How a nanobody meets a PqqD family protein, one residue at a time

How does a small antibody domain hold on to a small bacterial protein? The starting design is a nanobody of 112 residues, set against a PqqD family protein from Acidobacteriota. Nothing here was measured: the structures are computed, and the effect of each sequence change is inferred from how a structure prediction model rates the interface. Residues are numbered sequentially along each chain.

Target sequence: MYEVSTGVRSTRNEDGGIVLDIDHGQMFRLNPVGALILESLAKGSTETEIAKEISRQYSISEEMAAADVREFLGSLEQHKLVRAQQREKVS
Starting nanobody: EVQLVESGGGLVQAGGSLRLSCVASGILLTISDMAWYRQPPGNERDWVATIFLSIKDYADSVKGRFTVSRDNAKNTLYLQMNSLEPEDTATYYCWDLFAGIWGQGTLVTVSS

Folding the sequences together gives this model.
Amino acid sequence: MYEVSTGVRSTRNEDGGIVLDIDHGQMFRLNPVGALILESLAKGSTETEIAKEISRQYSISEEMAAADVREFLGSLEQHKLVRAQQREKVS
Amino acid sequence: EVQLVESGGGLVQAGGSLRLSCVASGILLTISDMAWYRQPPGNERDWVATIFLSIKDYADSVKGRFTVSRDNAKNTLYLQMNSLEPEDTATYYCWDLFAGIWGQGTLVTVSS
């Protein structure tokens, strides 16, 4: 499960979103779907909950929405805007 | 550094087809809302098509004729243009919303 990185802030409106990476001094733009995903994650929604919301709002199957959410979050992780939760993995 | 490079433009007769490519570097295409725009001679830049993950959208003027797609392994965005009309003549640009950058553009000329 992913969480928003500590130094990252975001805002959302009906036209999309802005992501500030404070630690690296960068600003990024997201479309409405991407902004919804990131905002929902920041509010504590699970990937499954986010996929159901996307499926409902954009009239795509839950399976397709889940794949899209997984792919998007993986891309955000590669750009260091989200990270995997480490406290839930005790080894 | 994020860069976008378009290619595939050229001269084509009305009714013909072209496929444009936009190769991205410095960014994963899957993070961004990617779009094609076009600028007809003497006019402003107009939106053509958008792709984000599995979601695609098209301007009414190109629906049924143009298809946007991507190849994640090559980090490349495509625009397949069929049934071309002289009104499709323009410089075509790829746009990356996430980083807020444009490509250099590729000229498409459709002769009557």

Where does the nanobody sit? In the modelled complex, all three of its binding loops touch the target. The first loop, CDR1, lies along a helix: the binder's Leu28, Thr30 and Ile31 meet the target's Glu71, Ser75, Leu76, Gln78 and His79, while its Asp33 hydrogen-bonds to the target's Asn31. The second loop, CDR2, brings Phe52, Leu53, Ser54 and Ile55 to a mostly greasy surface that includes the target's Val33, Met64 and Phe72, with the acidic Asp68 at its edge. The third loop, CDR3, lays Leu97 and Phe98 against the strand running from Phe28 to Leu30. Two framework residues, Arg70 and Asn72, reach the target's Glu71, the first through a salt bridge and the second through a hydrogen bond.

Begin in CDR1, at the binder's Asp33. What does one more carbon in an acidic side chain do, in the edit D33E? It ranks better than the starting design, so Glu33 enters the parent sequence. Aspartate hydrogen-bonds to the target's Asn31 and rests against it, and glutamate does both as well. The negative charge is kept and the side chain is longer, but the listed contacts are the same before and after, so they do not explain the gain.

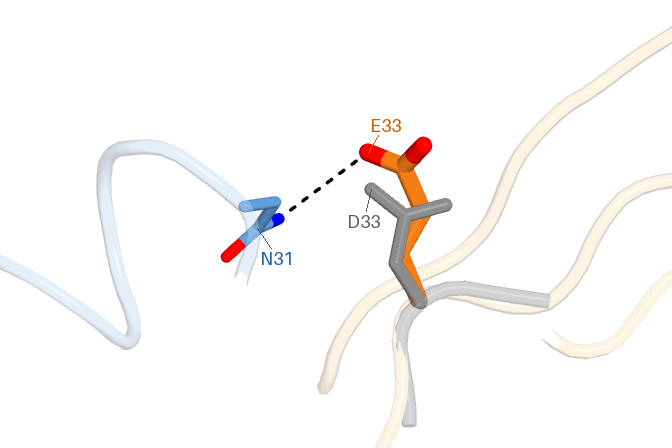
D33E in close-up, with the old side chain in gray, the new one in orange and the target's Asn31 in blue. Only one of the repeated predictions is pictured each time, with dashes for its possible hydrogen bonds; the text follows the consensus of the predictions, so the two can differ.

Now keep the position and take away the charge. How does the parent sequence respond to E33N? The edit is predicted to be strongly deleterious, and Glu33 stays. Glutamate's hydrogen bond to the target's Asn31 is gone, and the new asparagine only grazes Leu30 and Asn31. Elsewhere in the loop, the backbone hydrogen bond from the binder's Leu28 to the target's His79 disappears too. Asparagine is about the size of the original aspartate, so the missing negative charge is a more likely culprit than the shorter reach.

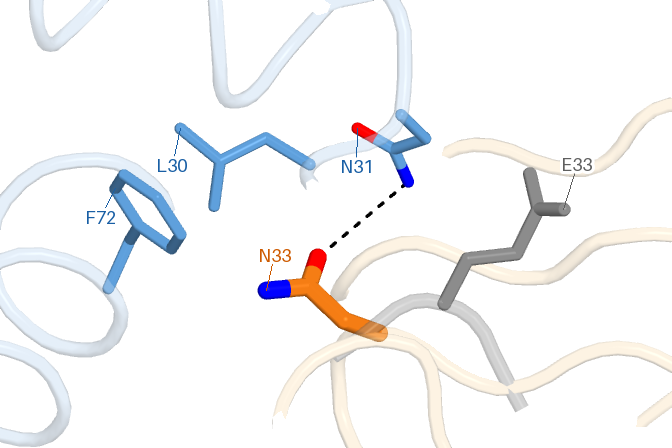
E33N in close-up, with the target's Leu30, Asn31 and Phe72.

Move to CDR2. Leucine and methionine are both greasy and similar in bulk, so does L53M matter? It ranks worse than the parent sequence, and Leu53 is kept. Leucine sits against the target's Asp68, Glu71 and Phe72. Methionine still touches Asp68 but turns to Ile37 and Val69, giving up Glu71 and Phe72. The new neighbors are themselves greasy, so the cost may lie in losing the contact with the aromatic Phe72.

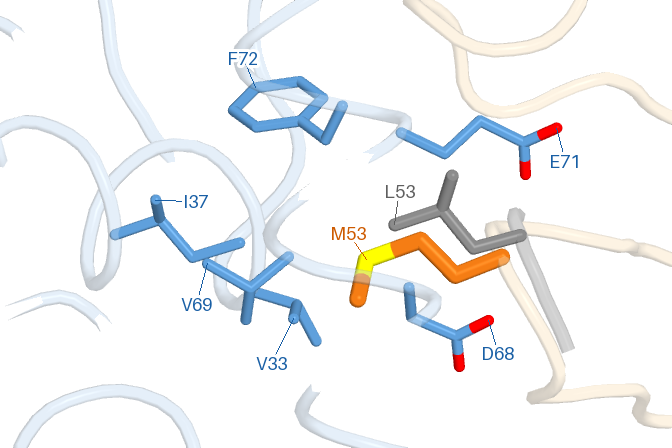
L53M in close-up, with the target's Val33, Ile37, Asp68, Val69, Glu71 and Phe72.

What about CDR3, where L97S puts a small polar side chain in place of a larger greasy one? The edit is expected to give a weaker binder, and the parent sequence is unchanged. Leu97 lies across the target's Arg29, Leu30 and Asn31, whereas Ser97 manages only a light touch on Arg29. Serine is probably too small and too polar to cover the same stretch of strand.

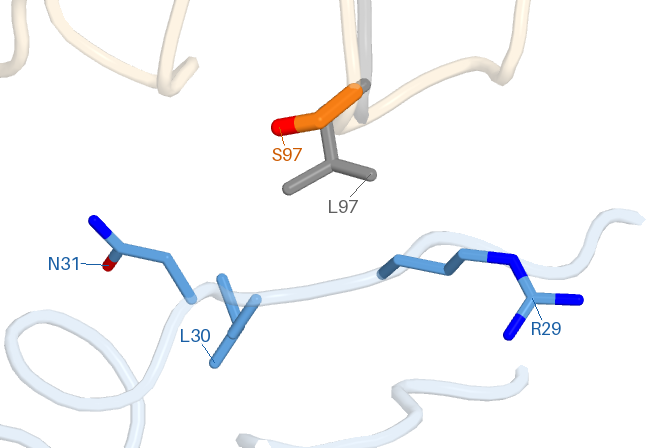
L97S in close-up, with the target's Arg29, Leu30 and Asn31.

Can a single methyl group make a difference? G26A adds one at the start of CDR1. It ranks worse than the parent sequence, and Gly26 remains. Glycine itself has only a slight brush with the target's His79, and alanine has no lasting contact at all. The larger losses are next door: the binder's Ile27 no longer rests on His79, and Leu28 loses its backbone hydrogen bond to that same residue. Perhaps the extra methyl restricts a backbone that glycine leaves free, and the neighbors shift as a result.

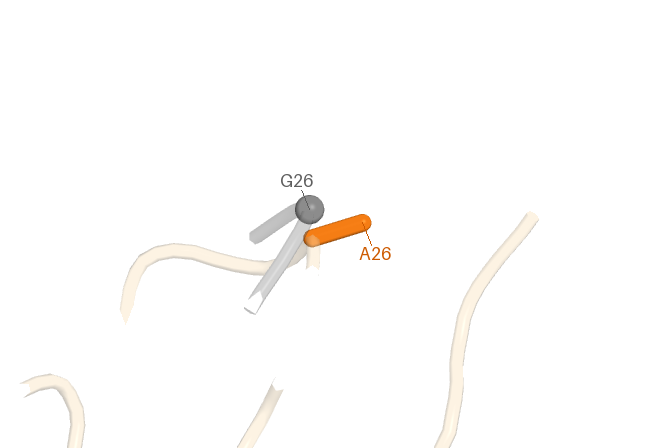
G26A in close-up, where no target residue is near enough to be drawn.

Then there is K56T, at the far end of CDR2. Does trading a long charged side chain for a short uncharged one change the ranking? The edit is predicted to be neutral, and the parent sequence keeps Lys56. Neither lysine nor threonine makes a lasting contact with the target. A side chain that touches nothing has little to lose, which probably accounts for the flat result.

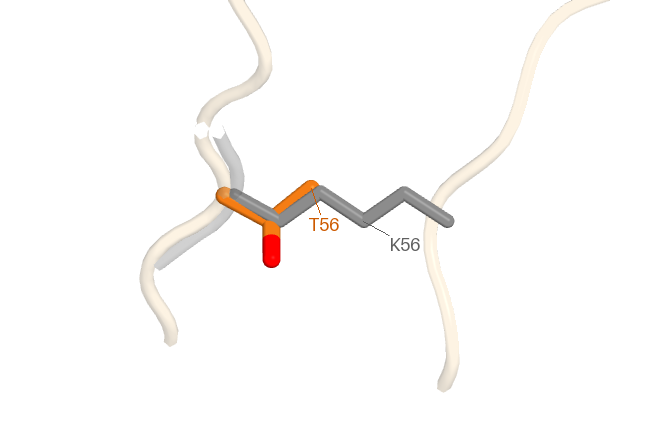
K56T in close-up, where no target residue is near enough to be drawn.

How much does the side chain of Leu28 contribute? L28G, in CDR1, removes it altogether. The edit is predicted to be deleterious, and the leucine stays. In the parent sequence, Leu28 lies against the target's Ser75, Gln78 and His79 and makes a backbone hydrogen bond to His79. Glycine keeps no more than a faint touch on His79, and the neighboring Ile27 also lets go of that residue. With no side chain, glycine has no greasy surface to offer the helix, and that is the likeliest reason for the drop.

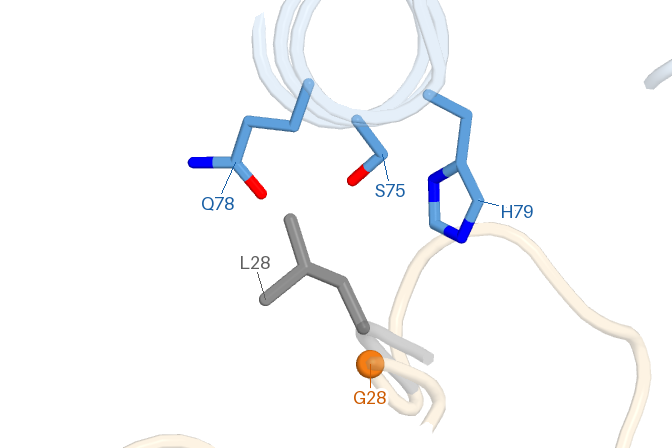
L28G in close-up, with the target's Ser75, Gln78 and His79.

Return to CDR3. Would a larger aromatic ring do the work of phenylalanine in F98W? It ranks much worse than the parent sequence, which retains Phe98. The phenylalanine nestles among the target's Phe28, Leu30 and Leu81, and its backbone pairs with the backbone of Arg29 through a hydrogen bond. For the tryptophan variant, the model offers no placement it trusts, so there are no new contacts to read. Tryptophan is greasy and aromatic too, which leaves its greater bulk as a possible obstacle.

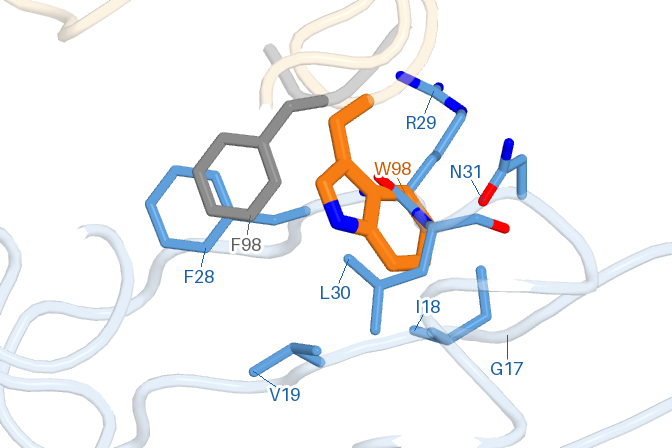
F98W in close-up, with the variant laid onto the earlier design's pose, beside the target's Gly17, Ile18, Val19, Phe28, Arg29, Leu30 and Asn31.

The target's Asp68 is negatively charged. What happens when a positive charge is placed opposite it in CDR2, by S54K? The edit is predicted to be strongly deleterious, and Ser54 stays in the parent sequence. Lysine does form a salt bridge with Asp68, and it still touches Met64. What it gives up is serine's pair of hydrogen bonds to Asp68, one from the backbone and one from the side chain. The new charge pair apparently does not repay that loss, perhaps because lysine is too large for a place that suits serine.

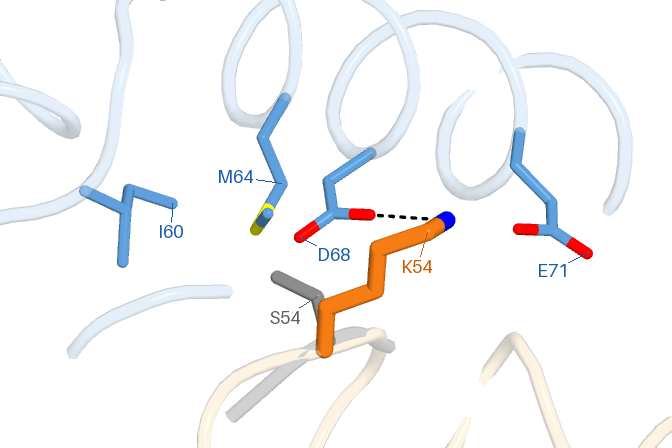
S54K in close-up, with the target's Ile60, Met64, Asp68 and Glu71.

If the ring at position 98 stays the same size but gains a hydroxyl group, as in F98Y, does CDR3 still fit? This variant is expected to be a much weaker binder, and Phe98 holds its place. Tyrosine touches the target's Phe28 but drops Leu30, Leu81 and the backbone pairing with Arg29. The disturbance spreads: the binder's Leu28 loses Gln78, and its Leu97 loses Leu30. A polar hydroxyl is probably a poor match for such greasy surroundings.

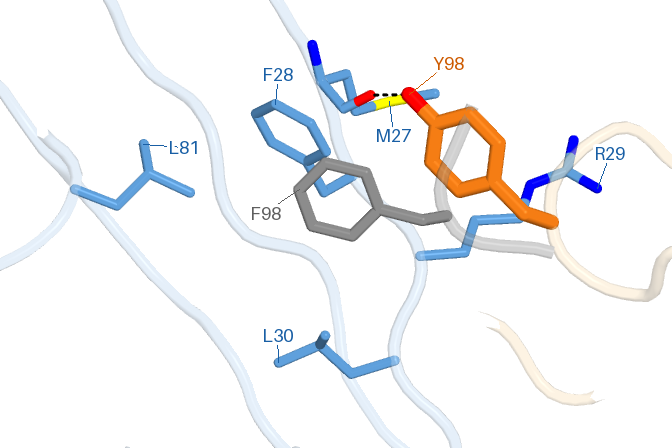
F98Y in close-up, with the target's Met27, Phe28, Arg29, Leu30 and Leu81.

Back at Leu53 in CDR2, what does L53S do by replacing the greasy side chain with a small polar one? It ranks much worse, and the leucine is kept. Serine makes a hydrogen bond to the target's Asp68, but the contacts with Glu71 and Phe72 are missing. The nanobody also settles in a different pose, so a residue-by-residue comparison goes only so far. Still, it seems likely that one hydrogen bond cannot stand in for leucine's greasy surface.

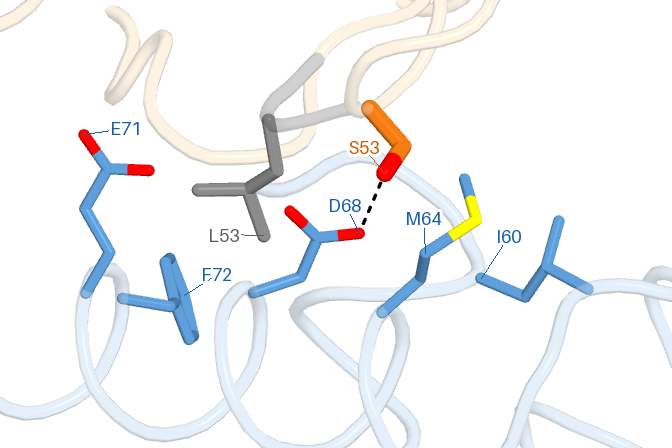
L53S in close-up, with the target's Ile60, Met64, Asp68, Glu71 and Phe72.

A hydroxyl can be added to another ring, this time in CDR2. How does F52Y fare? The edit is predicted to be strongly deleterious, and the parent sequence keeps Phe52. That phenylalanine lies against the target's Asn31, Val33, Gly34 and Phe72. With tyrosine the model finds no arrangement it can stand behind, so the contacts cannot show what fails. The two residues differ only by the hydroxyl, which makes its polarity, or the little extra room it needs, the natural suspect.

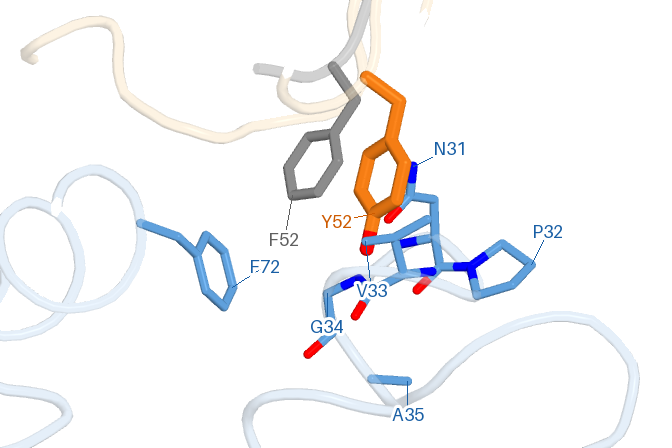
F52Y in close-up, with the variant laid onto the earlier design's pose, beside the target's Asn31, Pro32, Val33, Gly34, Ala35 and Phe72.

Could position 53 take an aromatic ring in place of its branched greasy side chain? L53Y asks exactly that. It ranks much worse than the parent sequence, and Leu53 remains. Leucine's contacts with the target's Asp68, Glu71 and Phe72 have no dependable counterpart here, because the predicted placement of the variant is not reliable. Tyrosine is both larger and more polar than leucine, and either property could be to blame.

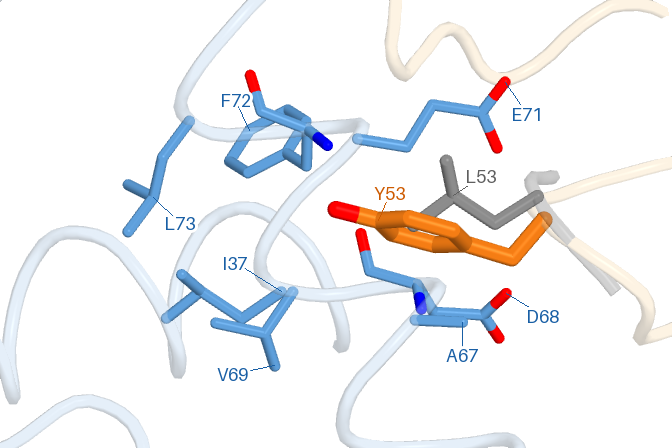
L53Y in close-up, with the variant laid onto the earlier design's pose, beside the target's Ile37, Ala67, Asp68, Val69, Glu71, Phe72 and Leu73.

Isoleucine and leucine have the same atoms, branched differently. Does I55L in CDR2 register at all? It ranks better, and Leu55 joins Glu33 in the parent sequence. Isoleucine rests on the target's Val33 and Tyr58, while leucine keeps Val33 and exchanges Tyr58 for Ile60. Size and greasiness are unchanged, so the benefit may come from the new shape meeting a purely greasy pair of neighbors.

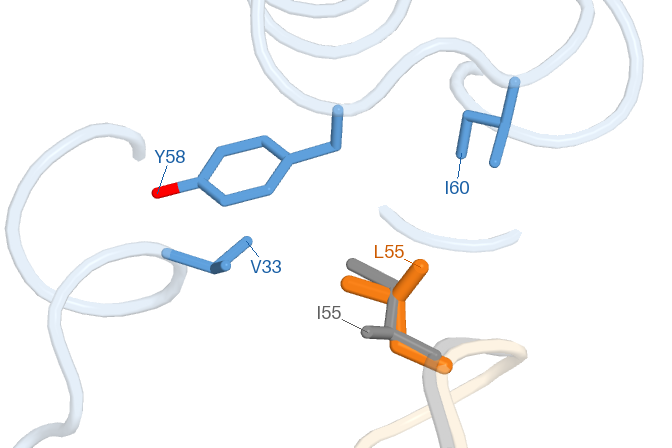
I55L in close-up, with the target's Val33, Tyr58 and Ile60.

Gly100, in CDR3, is the smallest residue there is. What follows from G100W, which swaps in the largest? The edit is predicted to be neutral, and the glycine is retained. Glycine scarcely meets the target's Arg29, while tryptophan lies firmly against it. The added contact brings no predicted advantage, perhaps because covering one charged, probably mobile side chain is worth little.

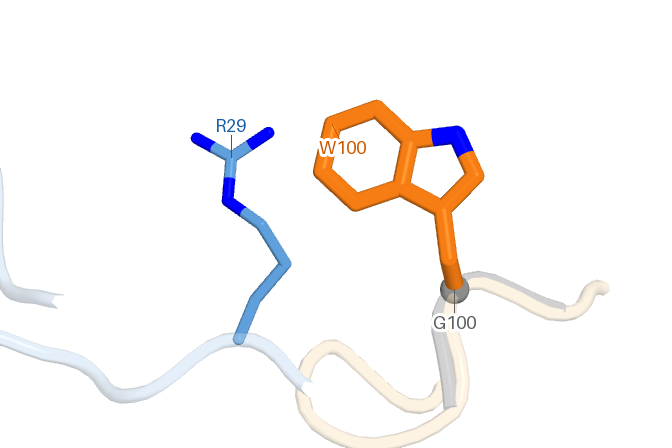
G100W in close-up, with the target's Arg29.

Would a negative charge at that same position, introduced by G100D, do something different near the target's Arg29? It ranks much worse, and Gly100 stays. Opposite charges might be expected to attract, yet aspartate forms no stable contact with the target. The backbone hydrogen bond from the binder's Leu28 to His79 is lost as well. These changes look too small to account for so large a fall, and the contacts leave it largely unexplained.

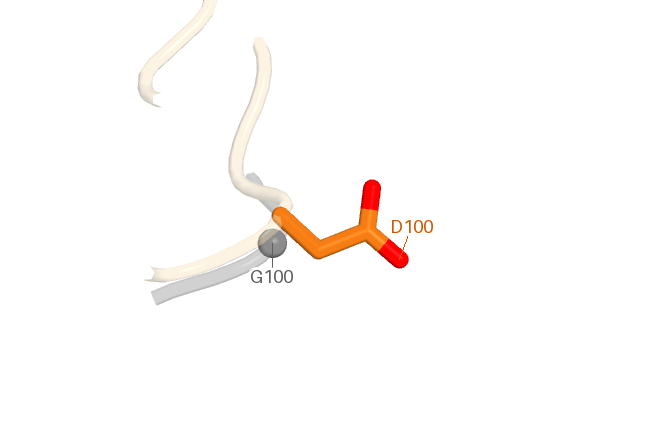
G100D in close-up, with the old binder laid onto the new pose and no target residue near enough to be drawn.

Next door is Ala99, a small residue with no lasting contact. What does A99R do by giving it a long, positively charged side chain? The edit is predicted to be beneficial, and Arg99 joins Glu33 and Leu55 in the parent sequence. Arginine reaches the target's Phe28 and lies against it. Its length probably allows a contact that alanine's single methyl cannot make, and a positively charged group can sit favorably beside an aromatic ring.

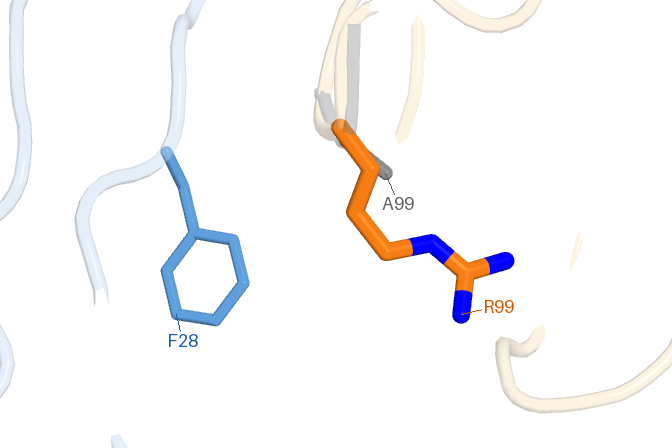
A99R in close-up, with the target's Phe28.

In CDR1, how does the parent sequence take T30N, one modest polar side chain for another? The variant ranks about level with its parent, and Thr30 is kept. Threonine touches the target's Glu71 and hydrogen-bonds to Ser75. Asparagine also touches Glu71 but makes its hydrogen bond there instead. One hydrogen bond replaces another, which fits a result with no clear change.

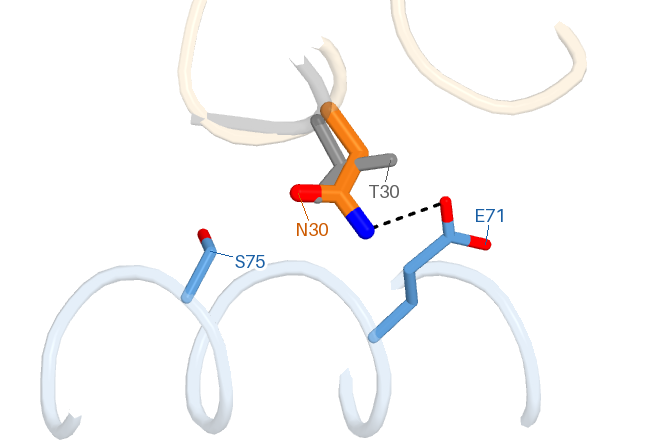
T30N in close-up, with the target's Glu71 and Ser75.

And position 33 again: can a large aromatic residue replace the acid, in E33Y? This variant is expected to be a much weaker binder, and Glu33 stays. The hydrogen bond from glutamate to the target's Asn31 has no trustworthy replacement, since the model does not commit to a pose. Tyrosine brings bulk and lacks the negative charge, and either could be the cause.

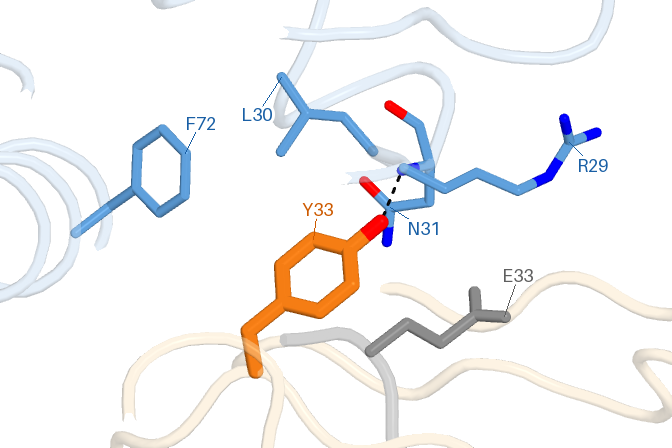
E33Y in close-up, with the target's Arg29, Leu30, Asn31 and Phe72.

Where does this leave the design? The best sequence overall is the parent sequence as it now stands, the starting nanobody with D33E, I55L and A99R. It ranks far better than the start, and its interface is predicted with confidence.

Final nanobody: EVQLVESGGGLVQAGGSLRLSCVASGILLTISEMAWYRQPPGNERDWVATIFLSLKDYADSVKGRFTVSRDNAKNTLYLQMNSLEPEDTATYYCWDLFRGIWGQGTLVTVSS

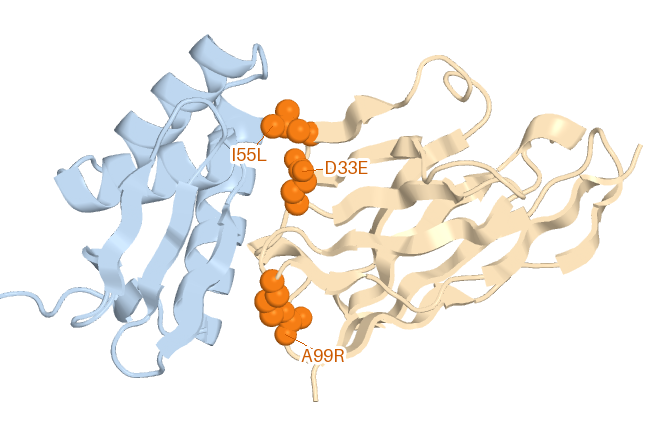
The whole final complex, with the target in pale blue, the binder in pale orange and the side chains that differ from the start as orange spheres.

So what does this target want from a binder? The predictions favor greasy side chains at the center of the contact, and they are particular about which ones. Phenylalanine is favored at 52 and 98: tyrosine ranks much worse at both, and tryptophan does at 98. Leucine is favored at 53, where methionine, serine and tyrosine all fall behind, and at 55, where it edges out isoleucine. Leucine also serves at 28 and 97, where glycine and serine respectively cost predicted affinity.

Polar groups are favored where they have a definite partner. Position 33 calls for an acid facing the target's Asn31, with glutamate ahead of aspartate and both asparagine and tyrosine far behind. Position 54 favors a small serine bonded to Asp68, and lysine's salt bridge does not compensate for losing it. Position 30 accepts threonine or asparagine. At 99, a long arginine reaching Phe28 is preferred to alanine.

What is best avoided? The predictions speak against extra bulk or hydroxyl groups on the buried rings, against small polar residues in greasy places, and against adding even a methyl at Gly26. At 100, tryptophan is tolerated but aspartate is not, for reasons that remain unclear. Position 56 touches nothing, and the one edit tried there changes nothing. All of this describes what a model prefers, and only an experiment could show whether the nanobody binds.